# Side-chain substitutions in a minibinder against PilT

A surface that mixes acidic and basic side chains with nonpolar groups and exposed backbone poses a chemical problem: a binder must cover it while compensating the polar groups it strips of water. Here that surface belongs to the twitching motility protein PilT from Actinomycetes, possibly a single domain of it, and the binder is a helical protein of 93 residues.

Target sequence: MNLGCPTCPDLGSFGDVVYDAGMLIALAEKKPGVAVARHREFGRKGLPVVPAPVVAQAWRGGASQARLARALKECAVVCCYTEIEWRRVGELIGRADLPARKKPDPVDGLVALTAFQIGAALVATSDPDDIAAYLRQLPGGEAVIPVRV

Starting binder sequence: SRAEEVEAEAREWLSQYGGSAEMLMYMFRRYAQAIRFIMPSPDEEGISPERARTVPELIQERIDHIRRVLERRFPGVDFEKFLALVLANARAM

In silico complex, binder last:
Amino acid sequence: MNLGCPTCPDLGSFGDVVYDAGMLIALAEKKPGVAVARHREFGRKGLPVVPAPVVAQAWRGGASQARLARALKECAVVCCYTEIEWRRVGELIGRADLPARKKPDPVDGLVALTAFQIGAALVATSDPDDIAAYLRQLPGGEAVIPVRV
Amino acid sequence: SRAEEVEAEAREWLSQYGGSAEMLMYMFRRYAQAIRFIMPSPDEEGISPERARTVPELIQERIDHIRRVLERRFPGVDFEKFLALVLANARAM
């Protein structure tokens, strides 16, 4: 991740949690349940980090996206990834031990890699087992804890 | 400081695991930081009912993760002692 990118949020604004699309979708629902409480907690010491491709997984446009837009204003969206980082994603998802029916997901791989690179404590995800499989491919990656939302 | 004392104790104890010692010490530090992040601050005046419900669940999710990782990757490591040191470090930070 290119932390010197002038269009990305300053590194000092980052909290200690990375979100996947499942977390964003939960926040955007009319009845978000416990997701709002967890989002408030996750944002207490800095902005939750959202890799930009995760936004593409959740965003569909139109007036119904107002709740998602508000949630994203409370996050640090990171967009400046290099080819080196994307090649690392390809390697880790290619090695991941996923169930036979599941295909590797480069966006979830990038979520895991981002959390690892910034030293985040958590990934807030609807698929913690998948994120864990990607983290296992990074040396010390299991220091990052996927938590279900 | 107390945190430095706990880290020194952890480093000495983990040295017995040879080639795994460096990785275990790294995981120890990261897990302590992760738990400290969600613990109530000593300076915090009153904890909201929402935080009172949420924080214990988040801490328990971390403990469960540590147990799973140690059981799978480091089966010879005493989980209870590892966790006790992690928690001691998190409280001392």

All structures and outcomes described here come from model predictions, not from experiments. Each mutant is made from, and compared with, the baseline, meaning the best binder design up to that point.

## Tyr31→Leu

After Tyr31→Leu, the binder is predicted to show a large loss in affinity relative to the baseline. Tyr31, on helix 2, hydrogen-bonds to the backbone of target Glu142 and lies against target Glu142, Ala143 and Ile145. The mutant cannot be placed reliably, so it is unclear whether lost contacts or a poorly fitting leucine is responsible. Tyr31 stays.

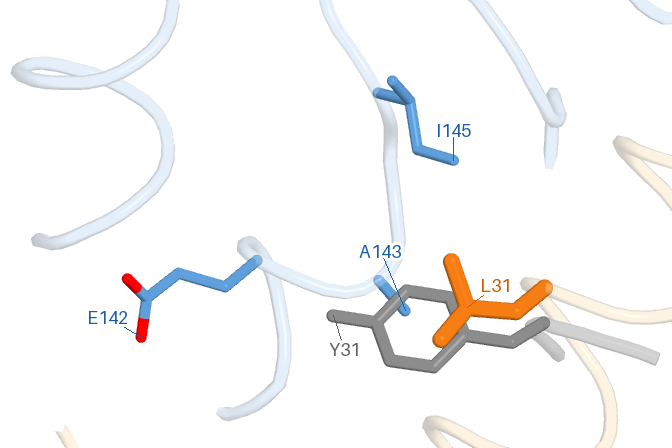
Tyr31→Leu, with the old side chain in gray, the new one in orange, and target Glu142, Ala143 and Ile145 in blue. Only one of the repeated predictions is pictured each time, with dashes for its possible hydrogen bonds; the description keeps to bonds found in a majority of the models.

## Gln33→Arg + Ser41→Asp

The Gln33→Arg + Ser41→Asp mutant should, by prediction, bind far more tightly than the baseline. Neither original residue holds a stable target contact. Arg33, on helix 2, only grazes target Asp16, while Asp41, in the following loop, forms a salt bridge with target Lys45. Binder Glu50 also gains a bridge to target Arg40. Better charge pairing plausibly explains the gain, although neither substitution is tested alone. This mutant becomes the baseline.

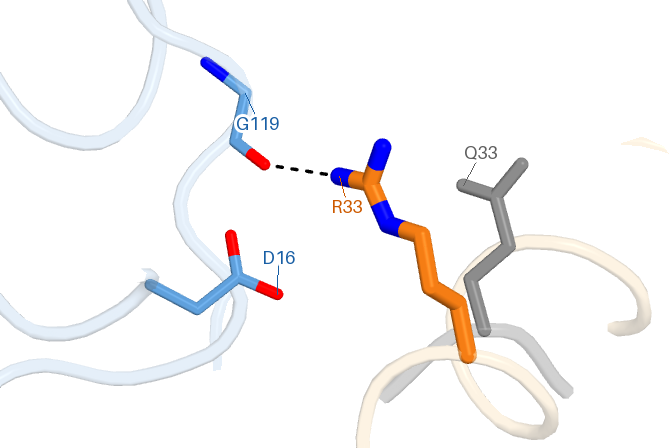
Gln33→Arg with target Asp16 and Gly119.

## Arg51→Glu

Relative to the baseline, Arg51→Glu makes the design a much poorer predicted binder. Arg51, on helix 3, pairs with target Glu41 despite lying near the like charge of target Arg44. Glu51 instead contacts target Ala37 and Arg40, both of which binder Glu50 loses. An acid here probably repels target Glu41 and competes with its own neighbor. Arg51 is retained.

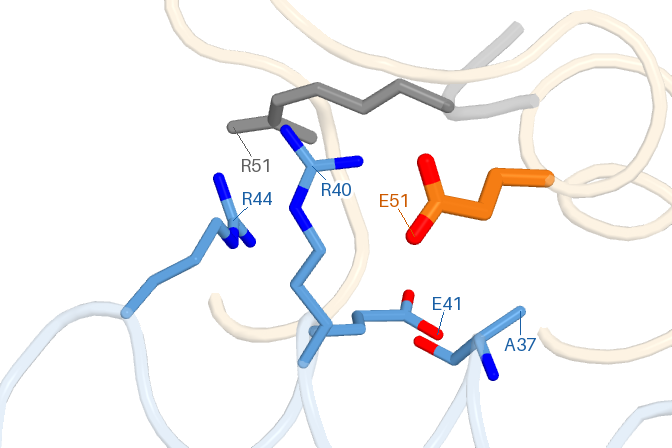
Arg51→Glu with target Ala37, Arg40, Glu41 and Arg44.

## Ala34→Tyr

The computed binding outcome for Ala34→Tyr, against the baseline, is a large loss. Ala34, on helix 2, rests against target Ala121. Such a close approach likely leaves no room for an aromatic ring, although the mutant yields no dependable structure to confirm a clash. Alanine is kept.

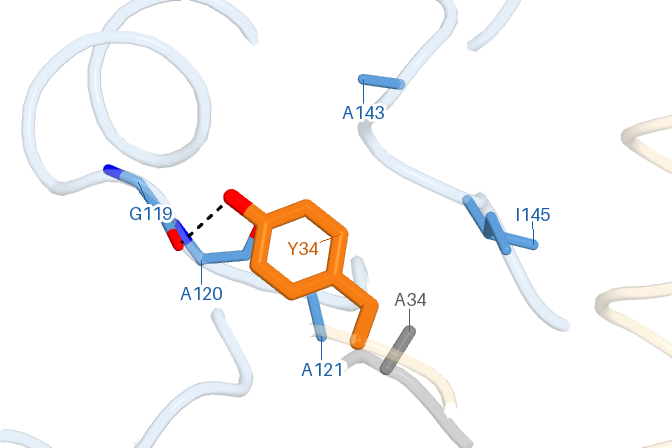
Ala34→Tyr with target Gly119, Ala120, Ala121, Ala143 and Ile145.

## Glu61→Tyr

Following Glu61→Tyr, the binder is expected to bind much less tightly. Glu61, on helix 3, forms a salt bridge with target Arg38 and touches target Val147. Removing its charge may account for the loss, but the bound arrangement of the mutant is uncertain. The baseline stands.

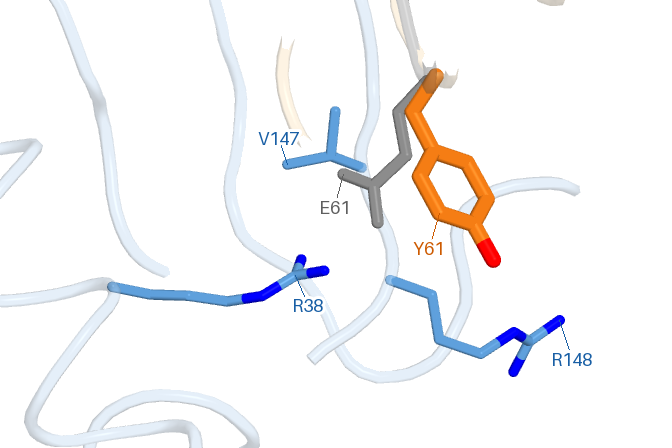
Glu61→Tyr, laid onto the earlier design's pose, with target Arg38, Val147 and Arg148.

## Met23→Thr

After Met23→Thr, the binder shows a loss in modelled affinity. Met23, on helix 2, reaches target Gly140, whereas threonine makes no lasting contact. Glycine leaves its backbone exposed, and the shorter, branched side chain seems unable to cover it. Met23 stays.

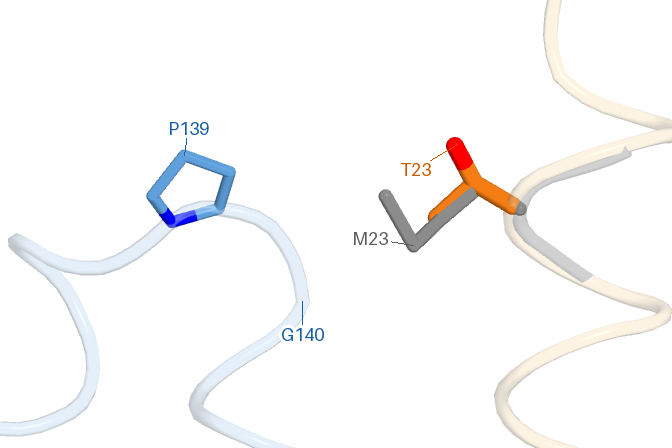
Met23→Thr with target Pro139 and Gly140.

## Ile38→Leu + His65→Tyr

The Ile38→Leu + His65→Tyr mutant is predicted to bind about as well as the baseline. On helix 3, Tyr65 preserves the histidine's contacts with target Ile145 and the Glu142 backbone, adding a hydrogen bond to the backbone of target Val144 and contact with target Pro146. On helix 2, Leu38 gives up the isoleucine's contact with target Glu41. These changes may offset each other, and neither is carried forward.

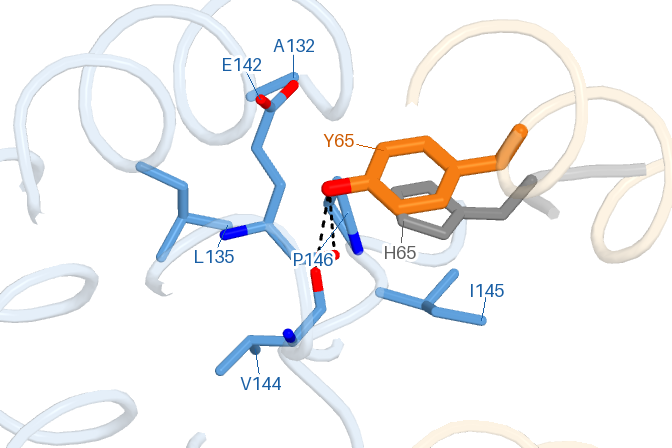
His65→Tyr with target Glu142, Val144, Ile145 and Pro146 among the residues drawn.

## Arg62→Ala

Relative to the baseline, Arg62→Ala makes the design a better predicted binder. Arg62, on helix 3, lies over target Leu122 and Ile145 with no acidic partner on the target. Alanine keeps the Ile145 contact, and binder Ile38 now reaches Leu122. Binder Met39 gains a backbone hydrogen bond to target Lys45, and binder Thr54 meets target Arg38. The benefit plausibly comes from removing a charge from a nonpolar patch. This mutant becomes the baseline.

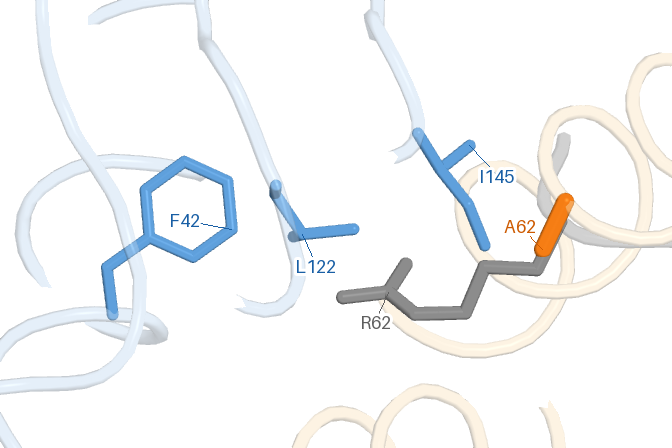
Arg62→Ala with target Phe42, Leu122 and Ile145.

## Arg11→Glu + Met27→Leu

The computed outcome for Arg11→Glu + Met27→Leu is essentially unchanged binding. Position 11, on helix 1, does not engage the target with either residue. Met27, on helix 2, spans target Gly140, Glu142 and Ala143, while leucine touches only Ala143. A restored salt bridge between binder Arg73 and target Glu142 may compensate. Neither substitution is adopted.

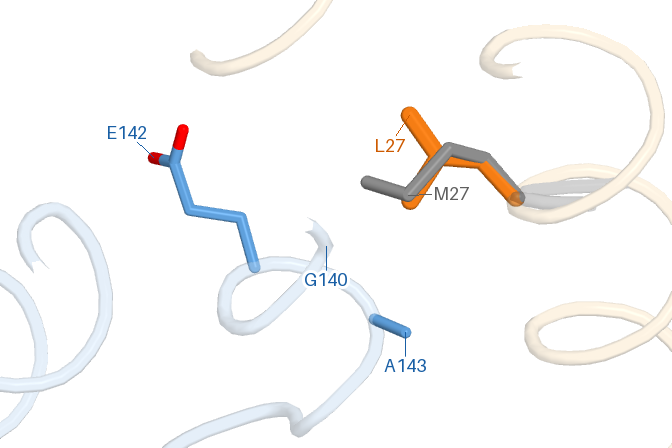
Met27→Leu with target Gly140, Glu142 and Ala143.

## Arg51→Ser + Gln60→Glu

Following Arg51→Ser + Gln60→Glu, the binder is expected to bind about as tightly as the baseline. Serine replaces the salt bridge to target Glu41 with a hydrogen bond and removes a positive charge beside target Arg44. Position 60, also on helix 3, has no persistent contact before or after. A neutral donor thus appears sufficient at position 51. The baseline is unchanged.

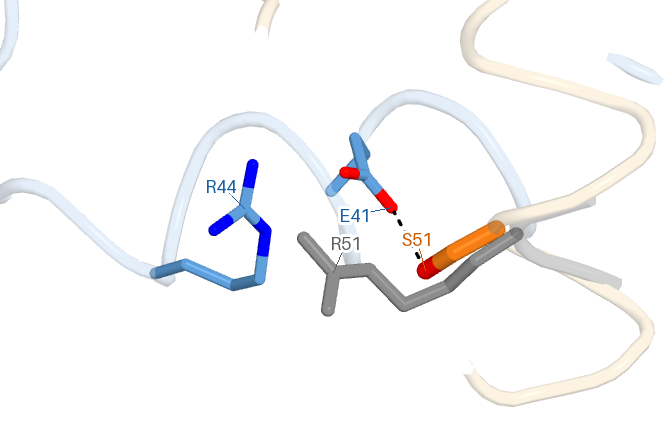
Arg51→Ser with target Glu41 and Arg44.

## Tyr31→Thr + Ala62→Ile

After Tyr31→Thr + Ala62→Ile, predicted affinity is roughly on a par with the baseline. Thr31 loses the tyrosine's contacts, but Ile62 covers target Leu122 as well as Ile145, and binder Arg33 bonds to target Asp16 and the Gly119 backbone. Tyr31 is therefore dispensable in this setting. The contrast with Tyr31→Leu could reflect Ile62, the intervening substitutions or threonine itself. The pair is not kept.

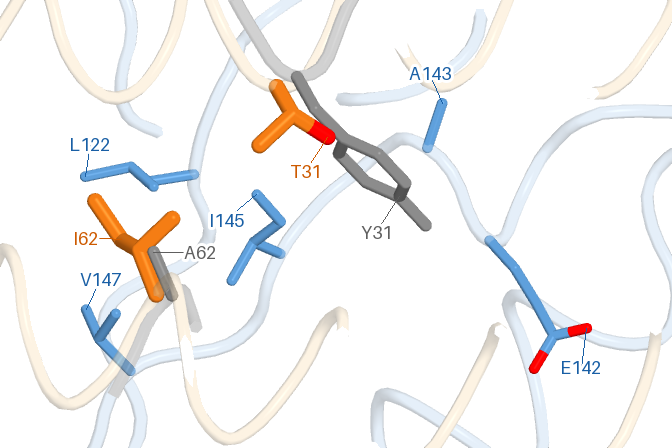
Tyr31→Thr + Ala62→Ile with target Leu122, Glu142, Ala143, Ile145 and Val147.

## Arg30→Ile + Glu61→Tyr

The Arg30→Ile + Glu61→Tyr mutant should, as modelled, bind less tightly than the baseline. Ile30, on helix 2, still touches target Ala143 but cannot reproduce the arginine's hydrogen bonds to the backbone of target Gly119 and Ala120. Tyr61 lies along target Ile145, Pro146 and Val147 and bonds to the Pro146 backbone, giving up links to target Arg38 and the Arg148 backbone. The lost polar contacts probably outweigh the new packing, though each substitution's share is unresolved. Both are discarded.

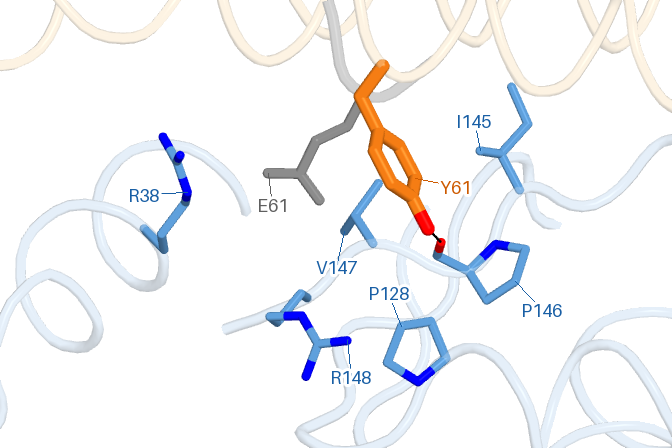
Glu61→Tyr with target Arg38, Pro128, Ile145, Pro146, Val147 and Arg148.

## Arg72→His

Relative to the baseline, Arg72→His gives a roughly equivalent predicted binder. Arg72, on helix 3, pairs with target Glu142 but sits near target Arg136, which histidine merely brushes. An attraction and a repulsion seem to disappear together, while binder Arg73 takes up the bridge to Glu142. Arg72 remains.

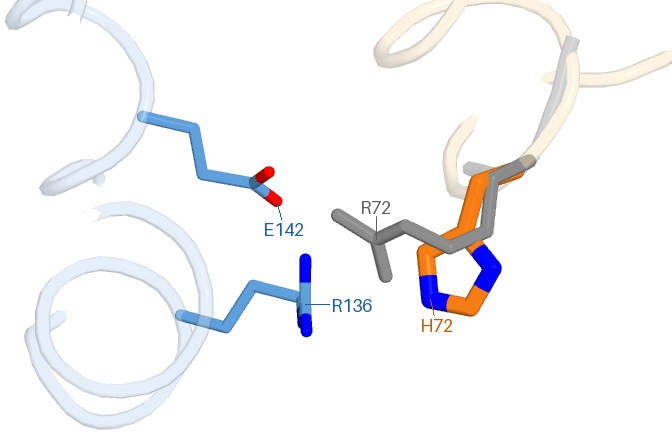
Arg72→His with target Arg136 and Glu142.

## Ala62→Met

The modelled binding outcome for Ala62→Met, compared with the baseline, is about even. Methionine adds target Leu122 to the existing Ile145 contact, but binder Phe37 and Met39 lose backbone hydrogen bonds to target Lys45, and binder Glu57 loses its bridge to target Arg38. Tolerance of this long side chain suggests that arginine's drawback is charge more than size. Ala62 stays.

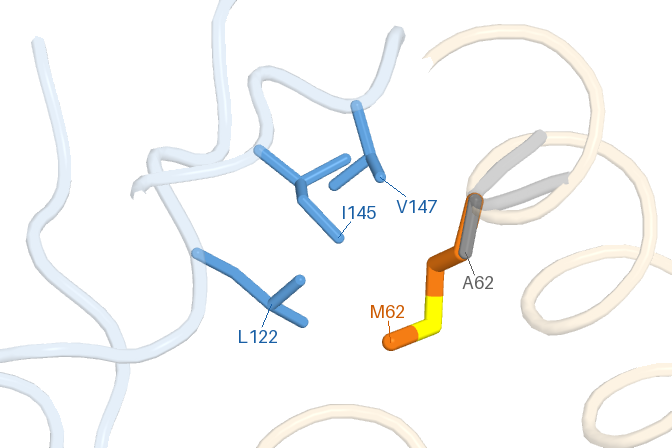
Ala62→Met with target Leu122, Ile145 and Val147.

## Phe37→Arg + Met39→Tyr

Following Phe37→Arg + Met39→Tyr, the binder is predicted to hold the target about as tightly as before. Phe37, on helix 2, nestles among target Asp16, Val17, Phe42, Lys45, Ala121 and Leu122. Arginine covers less of this patch but forms a salt bridge with Asp16 and a hydrogen bond to the Phe42 backbone. In the binder's loop, Tyr39 loses the backbone bond to target Lys45. Polar contacts may stand in for lost packing. The baseline is retained.

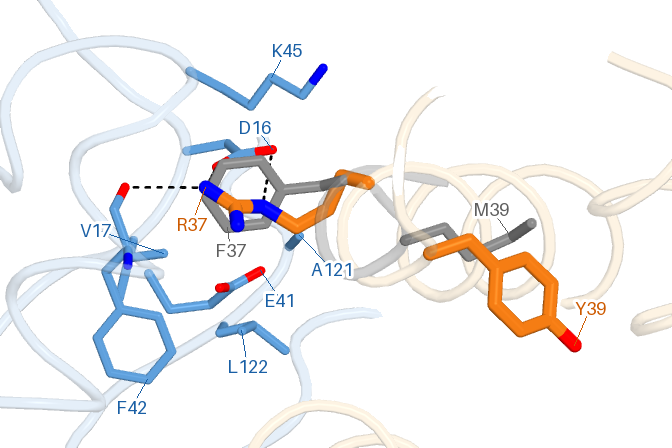
Phe37→Arg + Met39→Tyr with target Asp16, Val17, Glu41, Phe42, Lys45, Ala121 and Leu122.

## Leu58→Tyr

The Leu58→Tyr mutant is expected to bind about as well as the baseline. At this helix 3 position, both side chains contact target Phe42 and Val147, and tyrosine exchanges packing against target Arg38 for a hydrogen bond. Binder Arg36 and Phe37 lose backbone bonds to target Lys45, while Phe37 gains one to target Arg44. The exchanges appear to balance, and Leu58 is kept.

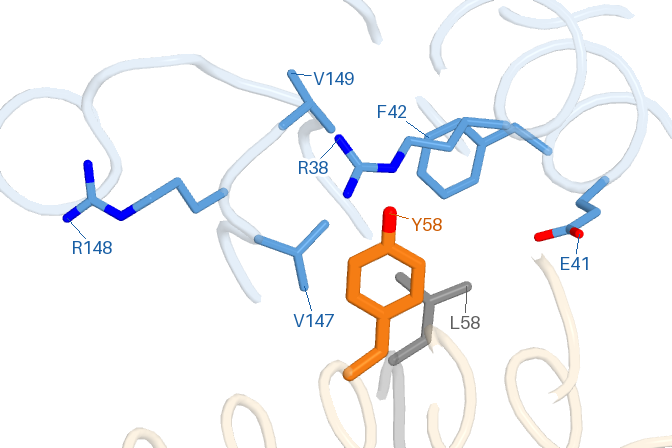
Leu58→Tyr with target Arg38, Glu41, Phe42, Val147, Arg148 and Val149.

## Final design: Gln33→Arg + Ser41→Asp + Arg62→Ala

The best design overall carries these three substitutions. It is predicted to bind far better than the start, and its interface is modelled with confidence.

Final binder sequence: SRAEEVEAEAREWLSQYGGSAEMLMYMFRRYARAIRFIMPDPDEEGISPERARTVPELIQEAIDHIRRVLERRFPGVDFEKFLALVLANARAM

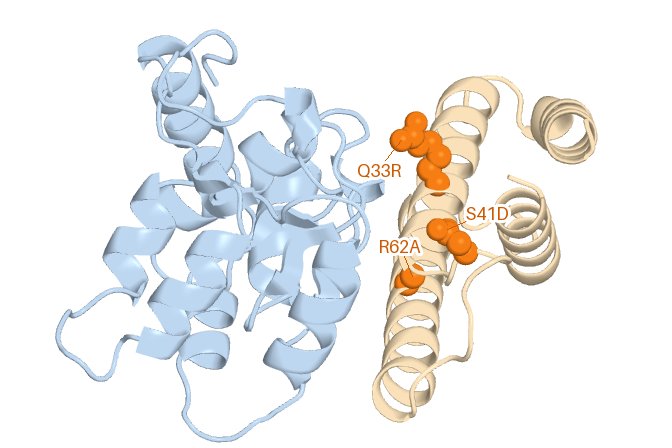
The final complex, with the target in pale blue, the binder in pale orange and the side chains that differ from the start as orange spheres.

The predictions favor an interface carried by binder helices 2 and 3, with a nonpolar center and matched charges around it. Binder position 62, over target Leu122 and Ile145, suits alanine or methionine, and isoleucine is tolerated alongside Thr31. Small Ala34, long Met23 and leucine or tyrosine at position 58 supply further packing. Tyr31 and His65 bond to the target backbone, although each is replaceable in a double mutant, as is Phe37.

Around this center, the predictions favor binder Arg33 together with Asp41, facing target Asp16 and Lys45, and binder Glu61 opposite target Arg38. They also favor a hydrogen-bond donor at binder position 51 for target Glu41 and, less certainly, binder Arg30 against the target backbone. They disfavor arginine at binder position 62, glutamate at 51, tyrosine at 34 or 61, threonine at 23 and, at least in the starting design, leucine at 31.